# Binding a Phosphomevalonate Dehydratase Small Subunit-Like Domain

The site studied here, on a Planctomycetota protein containing a phosphomevalonate dehydratase small subunit-like domain, poses a problem of mixed chemistry. Valine, methionine, leucine and isoleucine side chains lie among serines, an asparagine and charged residues, so a partner must cover nonpolar surface without stranding polar groups.

Target sequence: MVKGRASGRALVCRAPFSFLGDVDMDTGEIIASGHERRGESIAGRVMIYPETKGSSSGCVVLMVLAKKGRQPAAIVLSKPADPNIVEGAIIAGVTLLCEPDEDLVASVPHGAVVEADAFEGLVRWLEPD

Starting minibinder (91 residues): HLSDIEELLDLELNLSPEIKEKLMKMISYLAEEFGFTEEELEVIVRAIIRTVKEHAKDGADEESQNEYVEKFIKQQEKKLGYDFDEEEENQ

This is the structural model for those sequences.
Amino acid sequence: MVKGRASGRALVCRAPFSFLGDVDMDTGEIIASGHERRGESIAGRVMIYPETKGSSSGCVVLMVLAKKGRQPAAIVLSKPADPNIVEGAIIAGVTLLCEPDEDLVASVPHGAVVEADAFEGLVRWLEPD
Amino acid sequence: HLSDIEELLDLELNLSPEIKEKLMKMISYLAEEFGFTEEELEVIVRAIIRTVKEHAKDGADEESQNEYVEKFIKQQEKKLGYDFDEEEENQ
């Protein structure tokens, strides 16, 4: 868990996410063929997905995206965070929350404006009804 | 310091001279191209070490470590893939 609070539009993915395979390192656009969110950028988003794959290579990608200002605002994982992505998030300045009490992949609407709060371990909807 | 990074690799892994040289070249490229600090580069190197040790548990031999590191290097070269051979440099 990387402490912080960050807001943005939720980018909800039902499958594990690979920074190495799924995203363009220059833009943060999801480019993987067949990805449910292909064409959307992770930049500034509150990413919500089950787990990260390819952690050592993905760590580099996340850190490069941060140098370009294309990092996500936050990463919210259903499962325990891999140590490499934790360290990458620290360096990239990305709020990281894992193992929330609620199944947020199922409950958070894709595109909703949310705040990830890694101090309290929860995600809040910020838009009114 | 890059020399501290090379010492860390020597302490934690058993890389062949050829693979270690390739890895150190890539680390230098990341530092120069993206302006990573020494501390940030150490994060990358420790991520590599951790992952190699996890994949190579129970006394992983030198070949297994070299294979993983070489795969990592190729993935990063491809991902950084501006390919100055075909397209200029960062077109």

The binder initially met the site through helices 2, 3 and 4 and a connecting loop. All structures and outcomes here were computed, with a model's score of the interface serving as a prediction of binding. Each mutant was made from, and compared with, the best design so far, called the parent. Replacements always refer to the binder.

## 1. T51I

Thr51, in helix 3, touched target Ser56 and hydrogen-bonded to Asn84. The mutant underperformed in silico. Isoleucine lay against target Ser57 and Asn84 but could not make the hydrogen bond, a plausible cost in this polar patch.

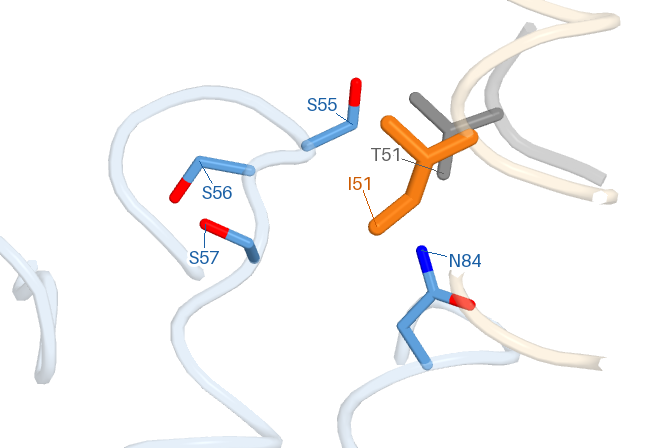
T51I beside target Ser55, Ser56, Ser57 and Asn84, with the old side chain gray, the new one orange and the target blue. Each close-up shows one of several predicted models, with close polar atoms joined by dashes; the text counts only contacts that most of the models share.

## 2. V43R and K79M

Val43, in helix 3, met target Glu87 and Ile91. Lys79, in helix 4, hydrogen-bonded to the target backbone at Leu20 and Val23 and touched Leu20, Met25 and Val61. This pair was far inferior by the score, yielding no reliable complex. Losing lysine's amine or crowding in an arginine could each have been responsible.

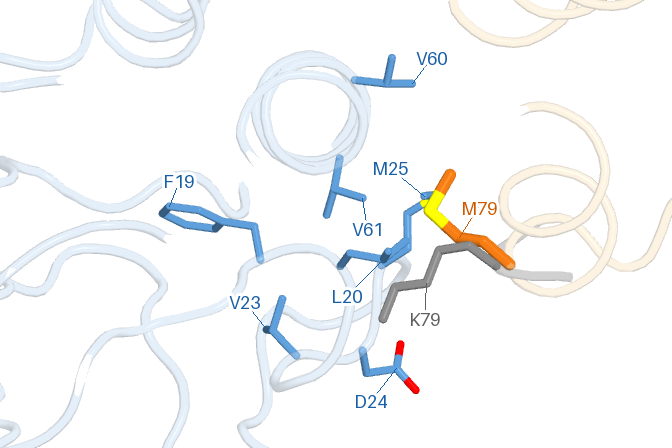
K79M overlaid on the parent's pose, near target Leu20, Val23, Met25 and Val61.

## 3. F36W

The loop residue Phe36 rested on target Met63, Val64 and Lys67. Tryptophan underperformed severely in silico. The model could not place the binder with confidence, suggesting that the larger ring did not fit.

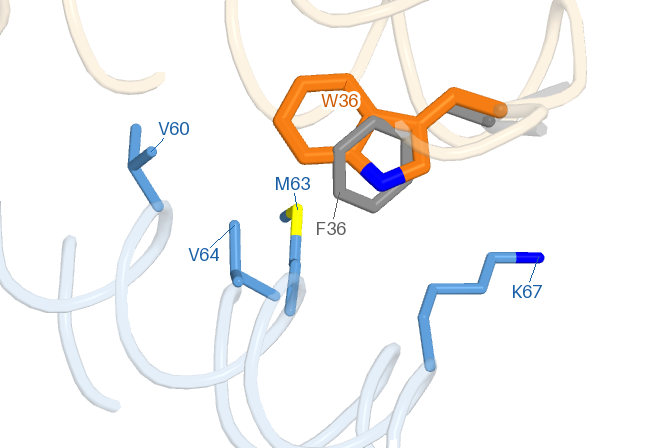
F36W with target Val60, Met63, Val64 and Lys67.

## 4. I48V

Ile48, in helix 3, had no persistent target contact. The mutant was superior by the score and became the parent. Valine also stayed off the target, but binder Phe34 now reached target Lys68, and Glu39 reached Ile91. Altered packing within the binder may have resettled its helices.

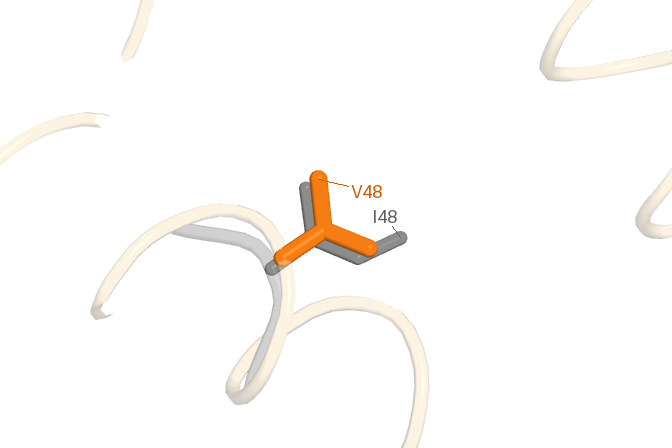
I48V, with no target residue close enough to draw.

## 5. I44V and A47D

In helix 3, Ile44 covered target Val60 and Met63, while Ala47 touched Ser56 and Asn84. The mutant fell below the parent in silico. Val44 kept its partners and Asp47 hydrogen-bonded to target Ser57 and Asn84, but binder Thr51 and Gln75 lost their bonds to those residues. Aspartate may have merely displaced existing interactions while burying a charge.

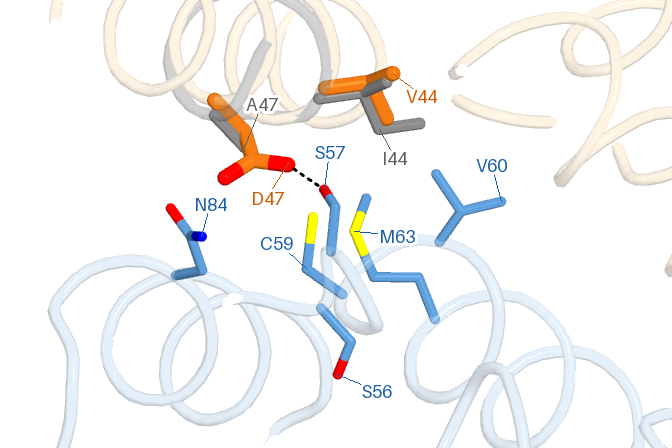
A47D and I44V near target Ser57, Val60, Met63 and Asn84.

## 6. F36Y, I44T, F72Y and Q75E

Phe36 and Ile44 covered the target's Val60–Lys67 stretch. In helix 4, Phe72 touched target Ser57 and Val60, and Gln75 touched Leu20 and hydrogen-bonded to Ser57. By the score, the combination was much inferior. No dependable pose emerged, perhaps because several hydroxyls now faced nonpolar surface.

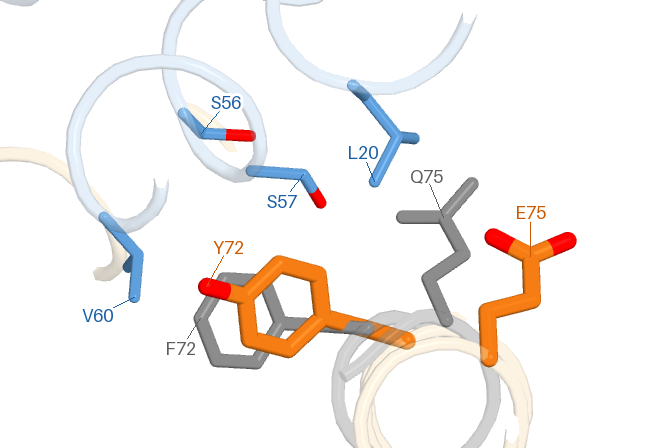
F72Y and Q75E overlaid on the parent's pose, with target Leu20, Ser56, Ser57 and Val60.

## 7. E32K

Glu32, in helix 2, did not consistently touch the target. Reversing its charge left the score essentially level, and the parent was retained. Lysine made no lasting contact either, which probably explains the indifference.

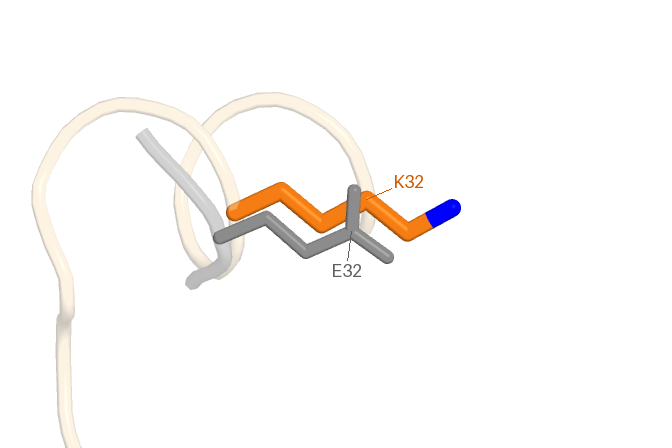
E32K, too far from the target for any of its residues to be drawn.

## 8. E40Y, A47P, R50K and Q75E

Glu40 and Arg50, in helix 3, formed salt bridges with target Lys67 and Glu87, respectively. Ala47 touched target Asn84 and Ser56, and Gln75 bonded to Ser57. The mutant underperformed heavily in silico, leaving its placement uncertain. A mid-helix proline and the loss of Glu40's charge were likely liabilities, though neither was isolated.

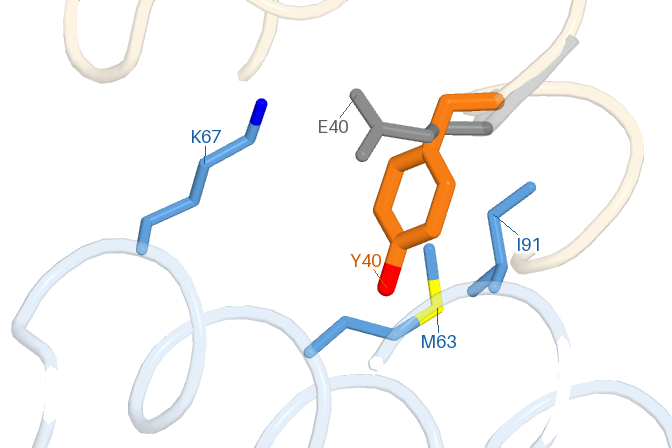
E40Y overlaid on the parent's pose, with target Met63, Lys67 and Ile91.

## 9. F36N, E39R, A47L and Q75Y

Phe36 lay over target Met63, Val64 and Lys67, Glu39 against Ile91, Ala47 against Ser56 and Asn84, and Gln75 against Leu20 and Ser57. The result was far inferior by the score. Without a credible pose, removal of the Phe36 ring was only one possible cause.

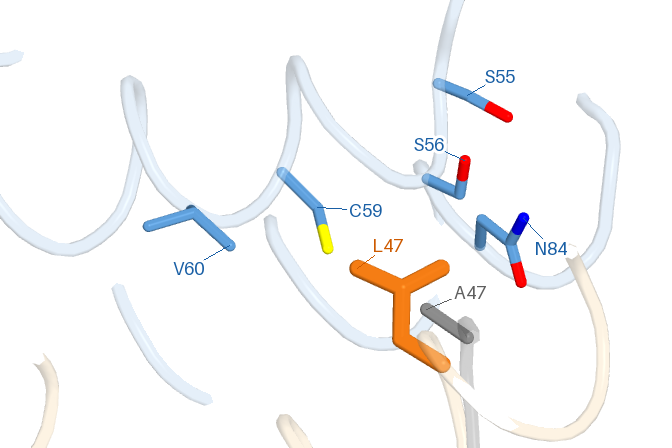
A47L overlaid on the parent's pose, near target Ser56, Cys59, Val60 and Asn84.

## 10. F34W and F72M

Phe34, in helix 2, touched target Val64 and Lys68, and Phe72 touched Ser57 and Val60. In silico, the mutant badly underperformed and had no trustworthy pose. Both replacements were hydrophobic, so shape may have mattered at one or both positions.

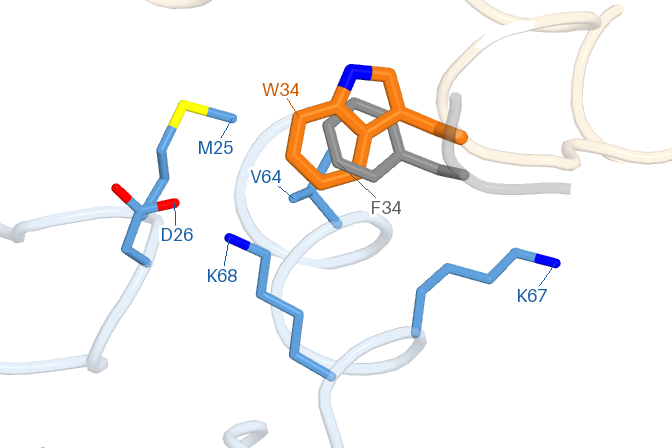
F34W near target Met25, Val64, Lys67 and Lys68.

## 11. F36Y and L80I

Phe36 covered target Met63, Val64 and Lys67, while Leu80, in helix 4, touched Met25. These modest replacements were greatly inferior by the score, and no reliable arrangement was found. Either the added hydroxyl or isoleucine's branching could have disturbed a close fit.

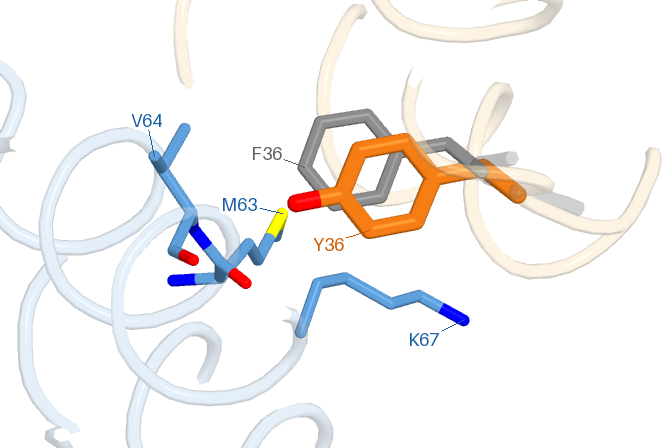
F36Y with target Met63, Val64 and Lys67.

## 12. R50H and T51Y

Arg50 touched target Pro83 and paired with Glu87, and both it and Thr51 hydrogen-bonded to Asn84. The mutant roughly matched the parent in silico and was not adopted. His50 kept only packing against target Pro83 and Asn84, while Tyr51 lay on Ser55 and Ser57. New contacts, including a backbone hydrogen bond between binder Ala47 and target Asn84, may have offset the lost polar interactions.

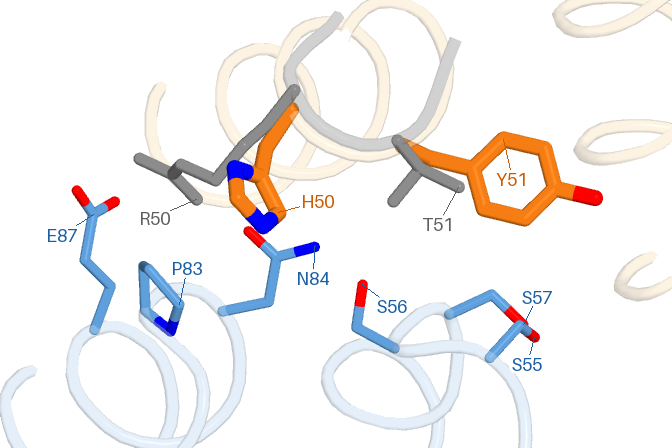
R50H and T51Y near target Ser55, Ser57, Pro83, Asn84 and Glu87.

## 13. E39K and E40V

Both glutamates touched target Ile91, and Glu40 also met Met63 and formed the salt bridge to Lys67. The mutant proved inferior by the score. Lys39 lost steady contact and Val40 kept only target Ile91, consistent with a preference for negative charge near the target's lysine.

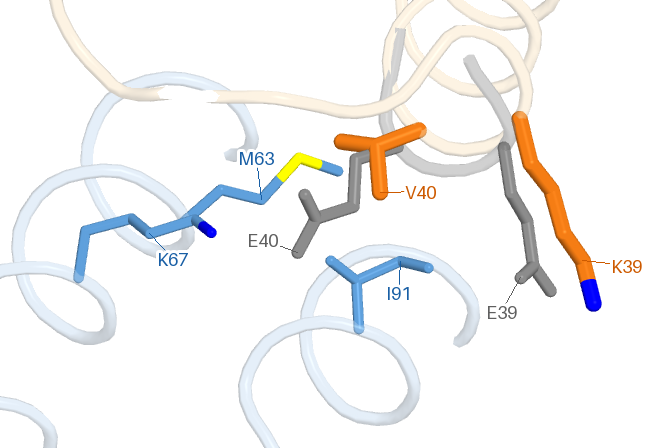
E40V and E39K with target Met63, Lys67 and Ile91.

## 14. I44V, A47F, T51D and Q76M

Ile44 covered target Val60 and Met63, Ala47 touched Ser56 and Asn84, and Thr51 bonded to Asn84. Gln76, in helix 4, touched target Val60 and bonded to the Ser57 backbone. Together, the replacements outperformed the parent in silico and were all carried forward.

Phe47 spread across target Ser56, Cys59, Met63, Asn84, Glu87 and Gly88, apparently filling space that alanine had left empty. Asp51 hydrogen-bonded to target Asn84 and to Ser56, including its backbone. Val44 kept its contacts, and Met76 lay on target Ser57 and Val60. An aromatic anchor beside a polar clasp offers an explanation, but no replacement could be credited alone.

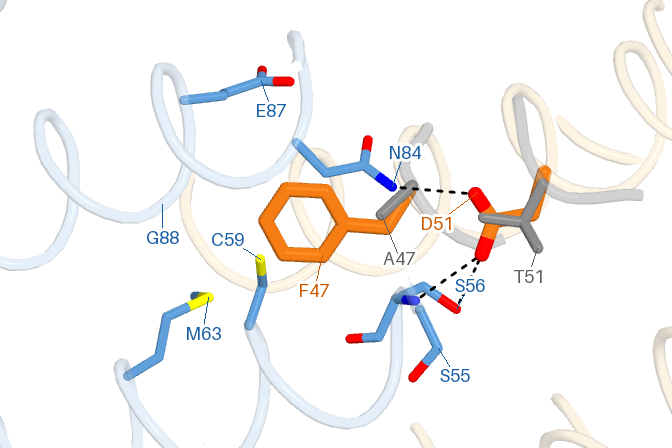
A47F and T51D among target Ser56, Cys59, Met63, Asn84, Glu87 and Gly88.

## 15. Q75K

Gln75 touched target Leu20 and Ser57, hydrogen-bonding to the latter. Lysine was comparable by the score, so the parent stood. It retained only the Leu20 contact, implying that the hydrogen bond contributed little.

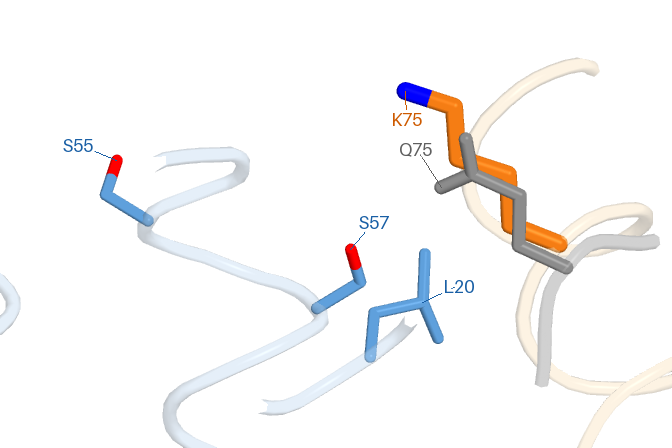
Q75K with target Leu20, Ser55 and Ser57.

## 16. L80Q

Leu80 rested against target Met25. Glutamine underperformed by a wide margin in silico. It still reached Met25, but binder Leu30, Glu39 and Glu40 lost contacts with target Val60, Ile91 and Met63, respectively. A polar amide here may have loosened packing across the interface.

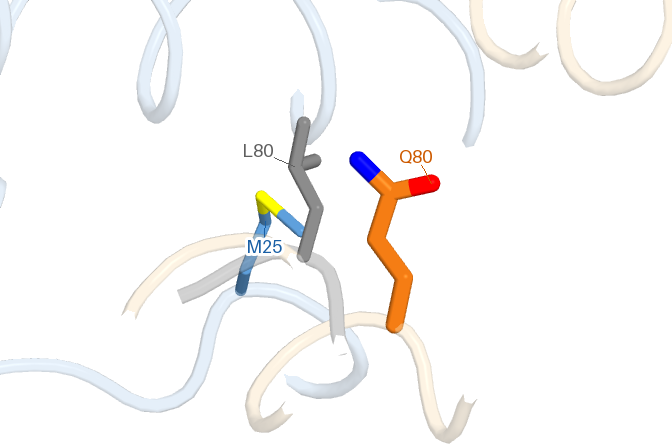
L80Q beside target Met25.

## 17. F47P

Phe47 spanned the target surface from Ser56 and Met63 to Asn84 and Gly88. The mutant was markedly inferior by the score. Proline only grazed target Ser56, Cys59, Asn84 and Glu87, and contacts from binder Gly35, Glu39 and Glu40 disappeared. Loss of the ring and distortion of helix 3 could both have contributed.

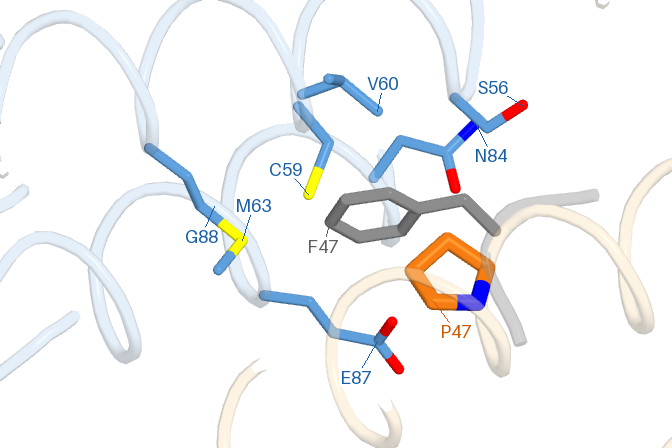
F47P near target Ser56, Cys59, Met63, Asn84 and Glu87.

## 18. A56L and E87P

The binder's Ala56 and Glu87 were loop residues without sustained target contact. The mutant outperformed the parent in silico and succeeded it. Neither new residue engaged the target, although Phe47 gained contact with target Val60 and a backbone hydrogen bond to Asn84. The effect was presumably indirect, and the contacts did not reveal its origin.

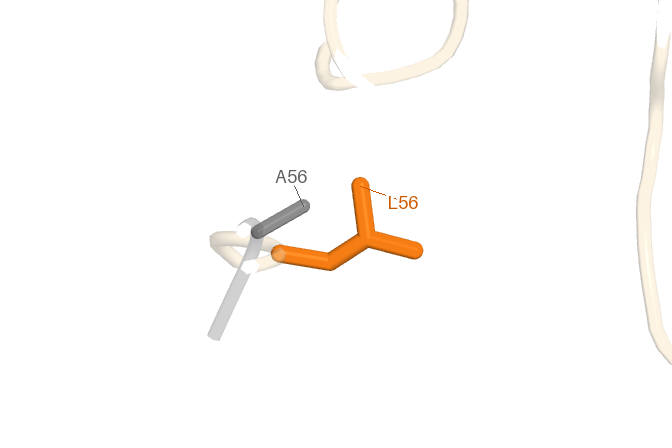
A56L, with no target residue near enough to show.

## 19. D61P and L80F

Asp61 sat in a loop with no regular target contact, and Leu80 touched target Met25. The score barely distinguished this mutant from the parent, which was kept. Pro61 stayed clear of the target and Phe80 preserved the Met25 contact, suggesting room for a ring, though binder Asp51 lost its bond to the target's Ser56 backbone.

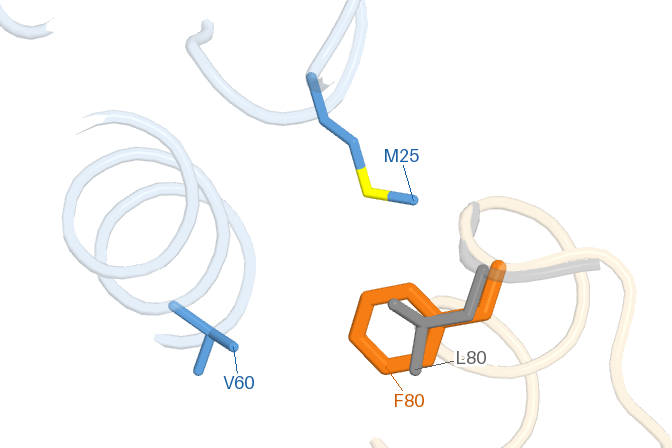
L80F with target Met25 and Val60.

## What the target asks of a binder

The best design was mutant 18, which carried I44V, A47F, I48V, T51D, A56L, Q76M and E87P. It was far superior to the start by the score, and its interface was predicted with confidence.

Final sequence: HLSDIEELLDLELNLSPEIKEKLMKMISYLAEEFGFTEEELEVVVRFVIRDVKEHLKDGADEESQNEYVEKFIKQMEKKLGYDFDEPEENQ

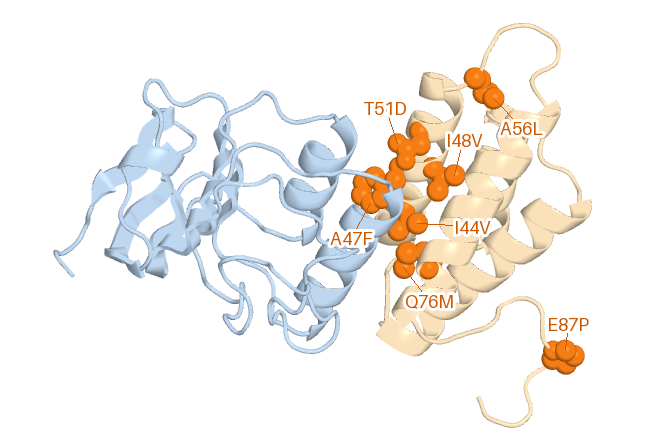
The final complex, with the target pale blue, the binder pale orange and side chains that differ from the start as orange spheres.

The predictions favor hydrophobic cover for target Val60, Met63 and Val64, supplied by binder Leu30, Phe34, Phe36, Val43, Val44, Phe72 and Met76. They also favor a phenylalanine at position 47, reaching between the target's Cys59 and Asn84 helices. Position 80 suited leucine and appeared to tolerate phenylalanine against target Met25.

Around this core, the favored design placed Asp51 against target Ser56 and Asn84, Glu40 against Lys67, and Lys79 against the backbone of Leu20 and Val23. Binder Arg46 and Arg50 paired with target Glu87, although positions 50 and 51 accepted an alternative pair in an earlier parent. Positions 32 and 75 tolerated lysine, and replacements away from the interface could still improve predicted binding.

The predictions most clearly disfavor tryptophan at 36, proline at 47 and glutamine at 80, and less strongly isoleucine at 51. Evidence from combined replacements also argues against any other departure from Phe36, or against removing the acidic pair at 39 and 40.